The site on this GFA family protein from Pseudomonas gingeri combines nonpolar strand and helix surfaces with loops rich in charged and polar groups. A binder has to cover the former without burying the latter unpaired. The starting design was a three-helix minibinder of 68 residues. Nothing was tested at the bench; all structures and effects on binding were computed.

Target sequence: MTHSITTTGSCRCGGVAFELRAQPIITSACHCTGCQKMAASAFSLTALMLAEHFVITRGVPVTGGLRGATQHLFCPDCLTWICTRPEGNDAVIGVRSALLENPENFRPFMETWTSEKLSWAVTGAAHSFERFPEPHEYAALAEKYRQR

Starting binder sequence: GEVMTEEEIERKVEQAIRDAEARGKSDREILILLAMMLFAVADGDDEEARRMRRVVRRFLARIRARNQ

Co-folded model of the target and the binder:
């Protein structure tokens, strides 16, 4: 049985809208202090997507946040943090999963930078890392997520 | 080892790529794994995260070059 899902999302004001046209590669929470400040929250939430499966359907997001090689995109009006493109890689995009129409479907599967986590912040993620996974772990994490 | 050197990171990333190749993963699938690595360390500002970004970027460039 084939199940095709398109999930919509938007910034807080609706000026930027987008779609996910496949399941994420993986979902995650990042506890680093940079993400705490960017999100004004205990952690950031990400649905990591193949770039070809993430489509802006309304508006034009702008770069902002921390200046550097990693590109963070925001709504130009309400300043909602929408997504992140990692430096040197145009194949994937990290989408703020809390902006999706059914965010309960995108619970974090892994969490990173727990060494900087607020002690009371609980994500329920199945896999926790003080900073980030060892290189050999990523293939298994993606596979476990796919089979969840 | 507590903090990996750039050389240790390079060996580990290369081994992860070789393991993926041994399992029949395509260059596209390998680029996705490298992208996951890069994304996980994108906002880290400690030395190990910076080393990881440098190493992973080099392997991304290598895989892209051979895929032409």
């Amino acid at each position: 049985m084939t199940h095709s899902i398109t999930t919509t999302g938007s910034c807080r004001c609706g000026g930027v809208a987008f779609e996910l046209r496949a399941q994420p590669i993986i979902t995650s929470a990042c506890h680093c202090t940079g993400c705490q400040k960017m999100a004004a929250s205990a952690f950031s939430l990400t649905a990591l997507m193949l770039a070809e499966h993430f489509v802006i359907t309304r508006g034009v997001p702008v770069t902002g946040g921390l200046r550097g090689a990693t590109q963070h995109l925001f709504c130009p009006d309400c300043l909602t943090w929408i997504c992140t493109r990692p430096e040197g890689n145009d194949a994937v995009i990290g989408v703020r999963s809390a902006l999706l129409e059914n965010p309960e479907n995108f619970r974090p599967f892994m969490e990173t930078w727990t060494s900087e986590k607020l002690s009371w912040a609980v994500t329920g993620a199945a896999h926790s890392f003080e900073r980030f996974p060892e290189p050999h772990e990523y293939a298994a994490l993606a596979e476990k997520y796919r089979q969840r | 080892g507590e903090v990996m050197t750039e050389e240790e990171i390079e060996r580990k990333v290369e081994q992860a790529i070789r393991d993926a190749e041994a399992r029949g993963k395509s260059d596209r699938e390998i680029l996705i794994l490298l992208a996951m690595m890069l994304f996980a360390v994108a906002d880290g500002d400690d030395e190990e995260a910076r080393r990881m970004r440098r190493v992973v970027r080099r392997f991304l460039a290598r895989i892209r070059a051979r895929n032409q």

The binder's second helix lay across the target's strands, flanked by its first and third helices. Each trial mutated the working design, the best so far, and was compared with it.

## Trial 1

Ile32Met/Phe39Val/Ala49Ile altered the second and third helices. Ile32 had touched the target's Ile25 and Leu50, Phe39 had covered target Thr46, Leu48, Thr84, Pro86 and Gly94, and Ala49 had met target Trp113. The set was predicted to be neutral and was not kept. Met32 retained only Ile25 and Val39 only Leu48 and Pro86, while Ile49 added target Phe132. Gains and losses may have cancelled.

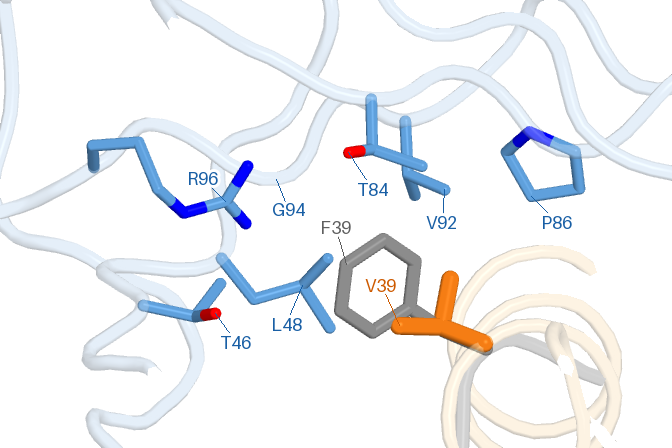
Phe39Val near Thr46, Leu48, Thr84 and Pro86, with the old side chain gray, the new one orange and target residues blue. Only one of the repeated predictions is pictured each time, with dashes for its possible hydrogen bonds; the text follows the consensus of the predictions, so the two can differ.

## Trial 2

Gly44Lys added a side chain in the loop after the second helix, where glycine had only grazed the target's Trp113. The mutant ranked higher and became the working design. Lys44 lay against target Cys32 and Trp113 and formed a salt bridge with target Glu116. Lysine probably suited the spot because its hydrocarbon stem could cover the indole while its amine reached the carboxylate.

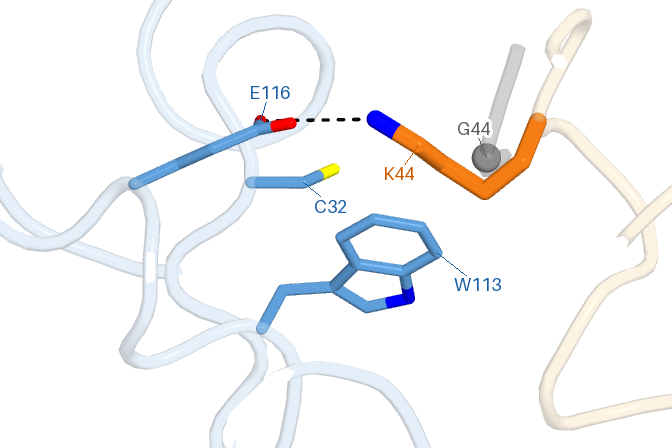
Gly44Lys with target Cys32, Trp113 and Glu116.

## Trial 3

Phe39Tyr put a hydroxyl on the second-helix ring covering the target's Thr46, Leu48 and their neighbors. No change in binding was predicted, and phenylalanine stayed. Tyr39 preserved the packing and hydrogen-bonded to target Thr46 and Arg96. Those bonds may only have repaid the cost of taking the hydroxyl out of water.

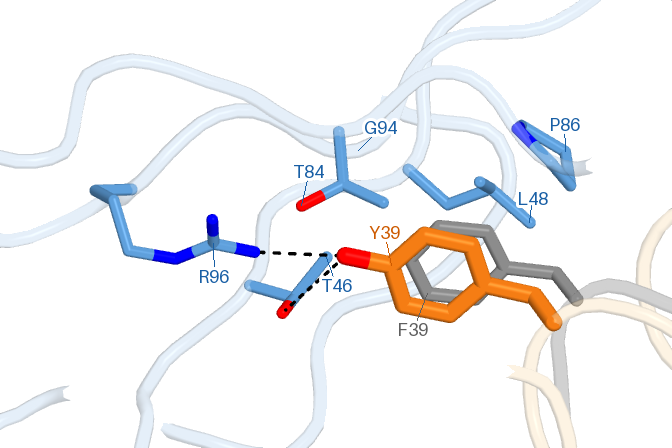
Tyrosine replacing Phe39 among target Thr46, Leu48, Thr84 and Arg96.

## Trial 4

In Met37Tyr/Asp43Leu/Arg57Tyr, the old methionine had rested on target Pro135 and Tyr138, the loop aspartate had touched target Thr70 and hydrogen-bonded to His72, and the arginine had paired with target Glu87. This variant was expected to be a weaker binder and was dropped. Tyr37 added target Phe132, Leu43 moved to target Cys30 and Cys35, and Tyr57 met target Gly88. The old polar bonds vanished, as did binder Asp46's salt bridge to target Arg131. The new packing apparently did not compensate, though no single mutation could be blamed.

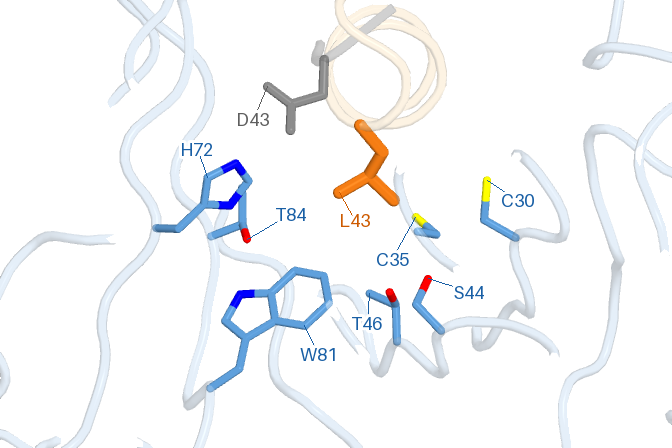
Asp43Leu beside target Cys30, Cys35 and His72.

## Trial 5

Met36Leu changed a central second-helix residue that had reached the target's Ile25, Ile26, Leu48, Tyr138 and Ala142. The prediction was deleterious, so methionine was retained. Leu36 touched only Leu48 and Tyr138. The longer, unbranched methionine probably filled the space between the target's strands and helix in a way leucine could not.

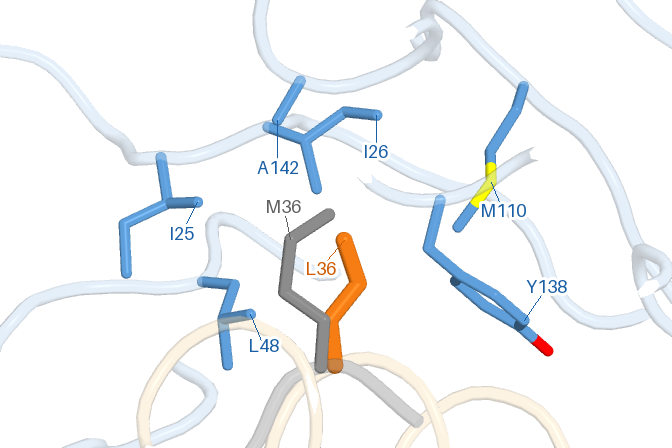
Met36Leu amid target Ile25, Ile26, Leu48, Tyr138 and Ala142.

## Trial 6

Arg57Lys exchanged cations at a third-helix position salt-bridged to the target's Glu87. The two designs ranked about level, and arginine stayed. Lys57 made the same bridge, suggesting that the guanidinium group offered nothing special here.

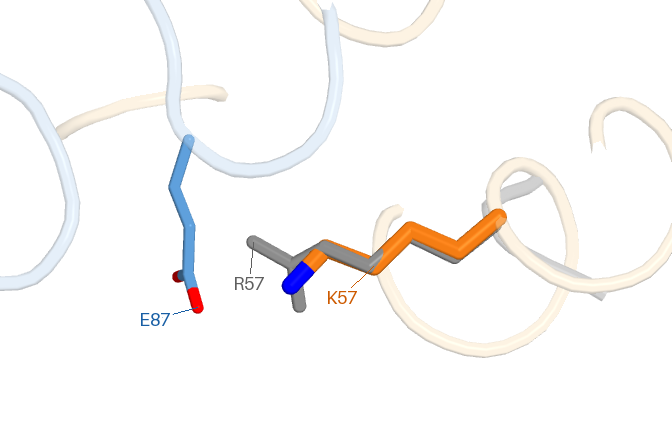
Arg57Lys next to target Glu87.

## Trial 7

Ala35Thr/Ala49Trp/Arg57Lys repeated that exchange and enlarged two alanines. Ala35 had touched target Val92 and made a backbone hydrogen bond to target Asn89, while Ala49 had only brushed target Arg131. The combination ranked far lower and was discarded. Thr35 added target Pro86 and hydrogen-bonded to Asn89, Trp49 lay against target Trp113, Arg131 and Phe132, and Lys57 still paired with Glu87. These contacts did not explain the drop. Since Arg57Lys alone had been neutral, crowding at position 35 or 49 was a plausible cause.

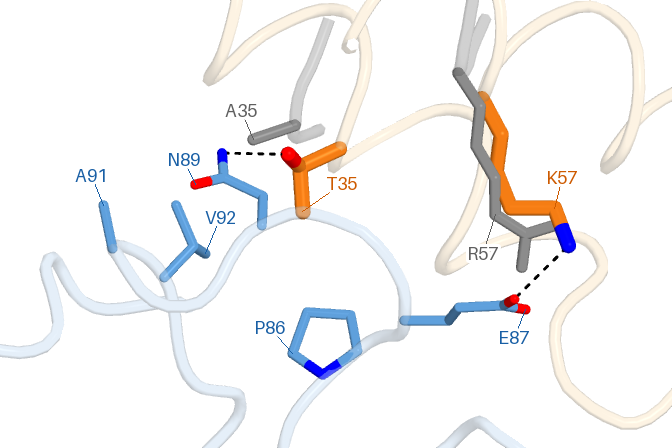
Ala35Thr and Arg57Lys with target Pro86, Glu87, Asn89 and Val92.

## Trial 8

Lys44Trp placed an indole where the loop lysine had contacted target Cys32 and Trp113 and paired with Glu116. Weaker binding was predicted, and lysine remained. Trp44 kept both packing partners and added target Cys30 but could not form the salt bridge; binder Arg64 also lost its bridge to target Asp90. Bulk at position 44 seemed a poor substitute for positive charge.

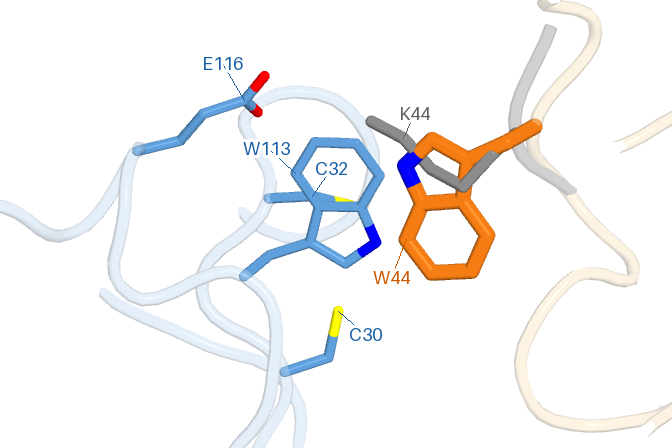
Lys44Trp near target Cys30, Cys32, Trp113 and Glu116.

## Trial 9

Phe39His brought a smaller, polar ring to the patch spanning the target's Thr46, Leu48, Thr84, Pro86 and Gly94. It came out neutral in the prediction and was not adopted. His39 held Thr46 and Leu48, gave up the rest and hydrogen-bonded to target Ser28. As with valine and tyrosine, the ranking seemed insensitive to how much of this patch was contacted.

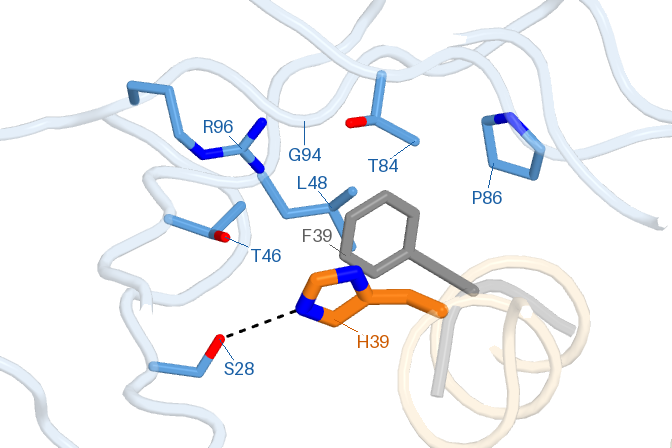
Phe39His with target Ser28, Thr46 and Leu48.

## Trial 10

Met37Val/Asp46Leu/Glu48Tyr replaced the methionine on target Pro135 and Tyr138, along with two acids paired with target Arg131; Glu48 had also touched target Phe132. Predicted to be strongly deleterious, the set was rejected. Val37 kept the methionine's partners, Leu46 hardly reached target Gly68, and Tyr48 retained only Phe132. The binder shifted, pulling its Leu33 off target Tyr138 and Ala139. Losing both salt bridges may have released an anchor, although the valine could also have contributed.

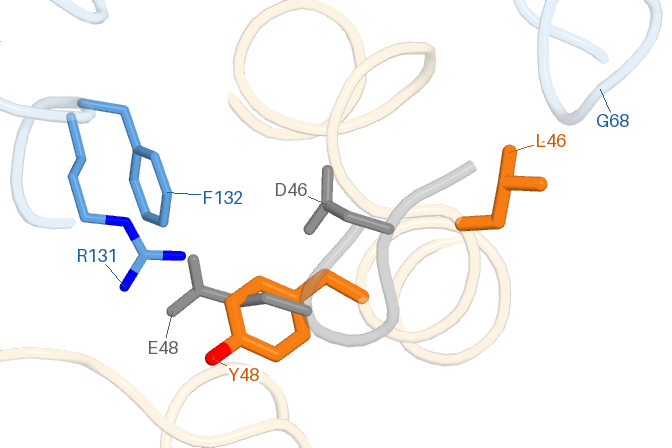
Glu48Tyr and Asp46Leu near target Gly68, Arg131 and Phe132, with the old binder overlaid on the new pose.

## Trial 11

Val13Ala/Met37Phe/Asp43Ser altered the first-helix valine on target Pro135, the methionine on Pro135 and Tyr138, and the aspartate bonded to target His72. A much weaker binder was expected, and the working design stood. Ala13 had no stable contact, Phe37 added target Phe132, and Ser43 merely skimmed His72 and its surroundings. Binder Asp46 again parted from target Arg131. The resemblance to trial 4 implicated an aromatic residue at 37, the loss of Asp43, or both, without clearing Ala13.

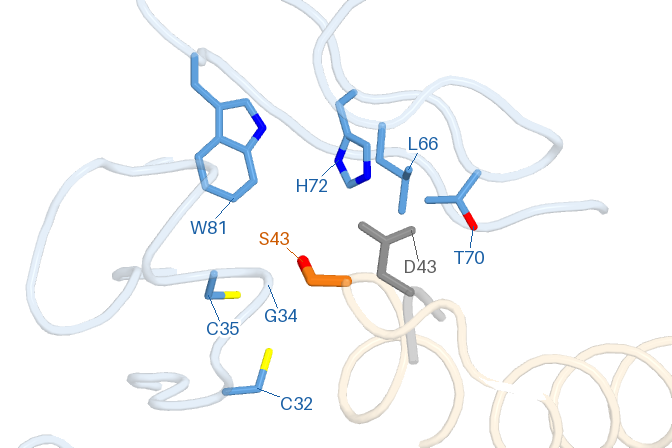
Asp43Ser near target Leu66, Thr70 and His72.

## Trial 12

Ala35Val enlarged the second-helix alanine beside the target's Asn89 and Val92. The ranking was essentially unchanged, so alanine stayed. Val35 gained packing with target Pro86 and Asn89, but the backbone hydrogen bond disappeared and binder Met36 left target Leu48. Room for valine suggested that Trp49, or threonine's polarity, had mattered more in trial 7 than size at position 35.

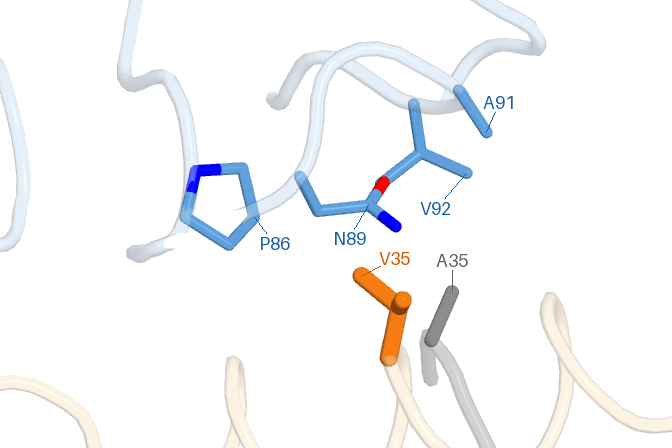
Ala35Val against target Pro86, Asn89 and Val92.

## Trial 13

Arg28Gln removed a second-helix charge that had paired with the target's Glu52. The predicted effect was neutral, and the mutation was not carried forward. Gln28 lost the bridge and only just reached target Leu50. An ion pair at the rim, competing with water, may have been worth little.

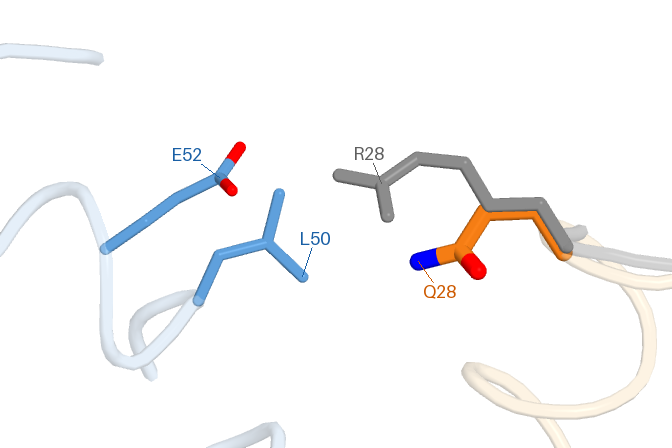
Arg28Gln near target Leu50 and Glu52.

## Trial 14

Leu33Arg/Phe39Met/Lys44Asn changed the leucine on target Tyr138 and Ala139, the ring over the target's strands, and the lysine paired with target Glu116. The variant ranked lower and was set aside. Arg33 kept only Ala139, and Met39 only target Thr84 and Pro86. Asn44 preserved the lysine's packing but offered Glu116 a hydrogen bond instead of a salt bridge, and binder Asp46 lost target Arg131. Thinner packing and weaker charge pairing could each have contributed.

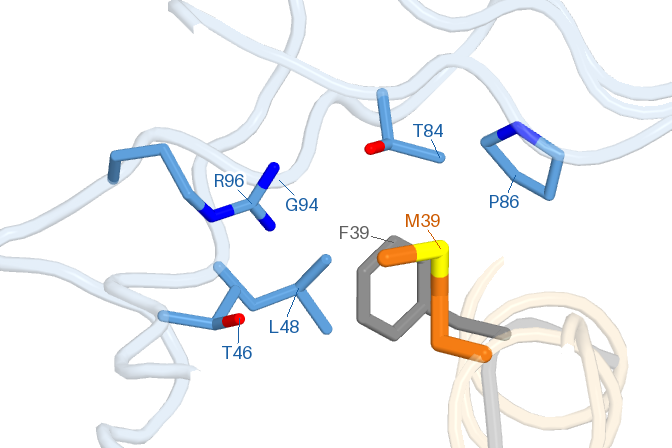
Phe39Met among target Thr46, Leu48, Thr84 and Pro86.

## Trial 15

Ile32Val/Leu60Thr/Arg64Glu shortened the isoleucine on target Ile25 and Leu50 and altered two third-helix residues. Leu60 had scarcely touched target Gly88, and Arg64 had paired with target Asp90. The set was predicted to be beneficial and became the working design. Val32 kept only Leu50, Thr60 met target Asn89, and Glu64 had no persistent partner. Hydrogen bonds appeared from binder Leu31's backbone to Asn89 and from binder Asp43 to the backbone of target Thr70. Better seating against these loops may have outweighed the lost contacts, but no mutation could be credited individually.

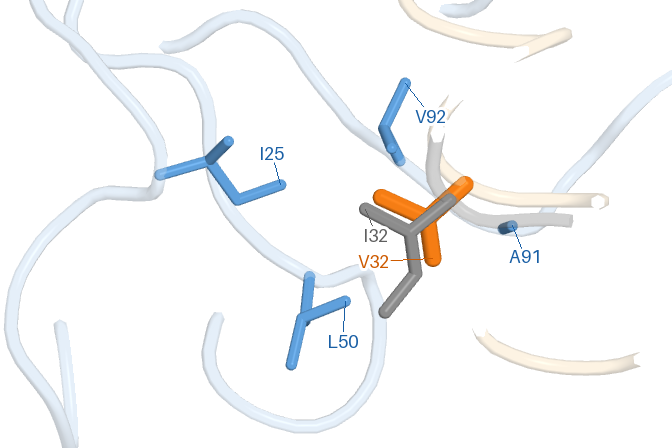
Ile32Val with target Ile25, Leu50 and Val92.

## Trial 16

Ala35Ser/Met37Leu/Phe39Trp fell entirely within the second helix. Ala35 had touched target Asn89 and Val92, Met37 target Pro135 and Tyr138, and Phe39 target Thr46, Leu48, Thr84 and Gly94. The design ranked much lower and was not kept. Ser35 hydrogen-bonded to Asn89's backbone, Leu37 kept the methionine's partners, and Trp39 traded Thr84 and Gly94 for target Ser28. Binder Ala40 lost its backbone hydrogen bond to target Trp113. The large indole may have displaced the helix, though the other mutations remained suspects.

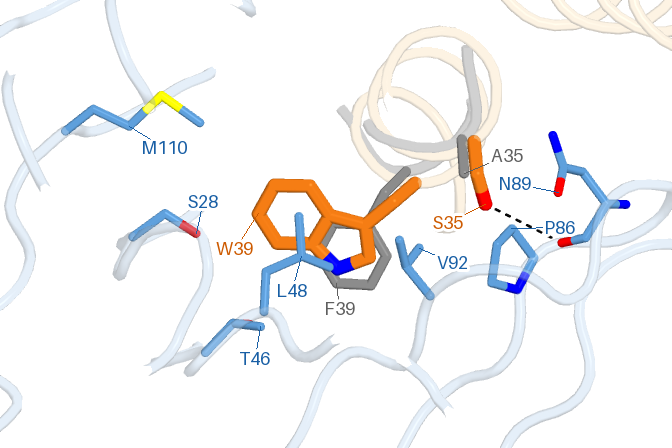
Phe39Trp and Ala35Ser with target Ser28, Thr46, Leu48, Asn89 and Val92.

## What the predictions favor

The best design came from trial 15 and carried Ile32Val/Gly44Lys/Leu60Thr/Arg64Glu. It ranked higher than the start, and its interface was predicted with confidence.

Final binder sequence: GEVMTEEEIERKVEQAIRDAEARGKSDREILVLLAMMLFAVADKDDEEARRMRRVVRRFTARIEARNQ

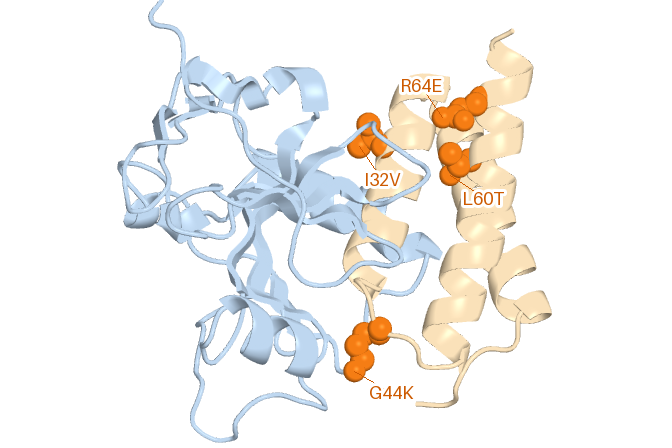
The final complex, with the target pale blue, the binder pale orange and side chains that differ from the start as orange spheres.

The predictions favored a nonpolar second helix on the target's strands and Tyr138, followed by a charged loop. The clearest preferences, each isolated by single mutations, were for a long, flexible methionine at binder position 36 and a lysine at 44 that covered target Trp113 while pairing with Glu116.

Evidence from combined mutations supported keeping binder Leu33 and Met37 against the target's helix, Val13 on target Pro135, Asp43 bonded to target Thr70 and His72, and Asp46 and Glu48 facing target Arg131. Binder Val32, Thr60 and Glu64 were favored only as a set. There was latitude at binder position 39 for phenylalanine, tyrosine or histidine, at 35 for alanine or valine, and at 28 and 57 for the polar replacements tried.

The predictions argued against leucine at 36 and against trading the loop's charges for hydrophobic bulk. Tryptophan at 39 or 49 and hydroxyl side chains at 35 also warranted caution, having appeared only in combinations that ranked far lower.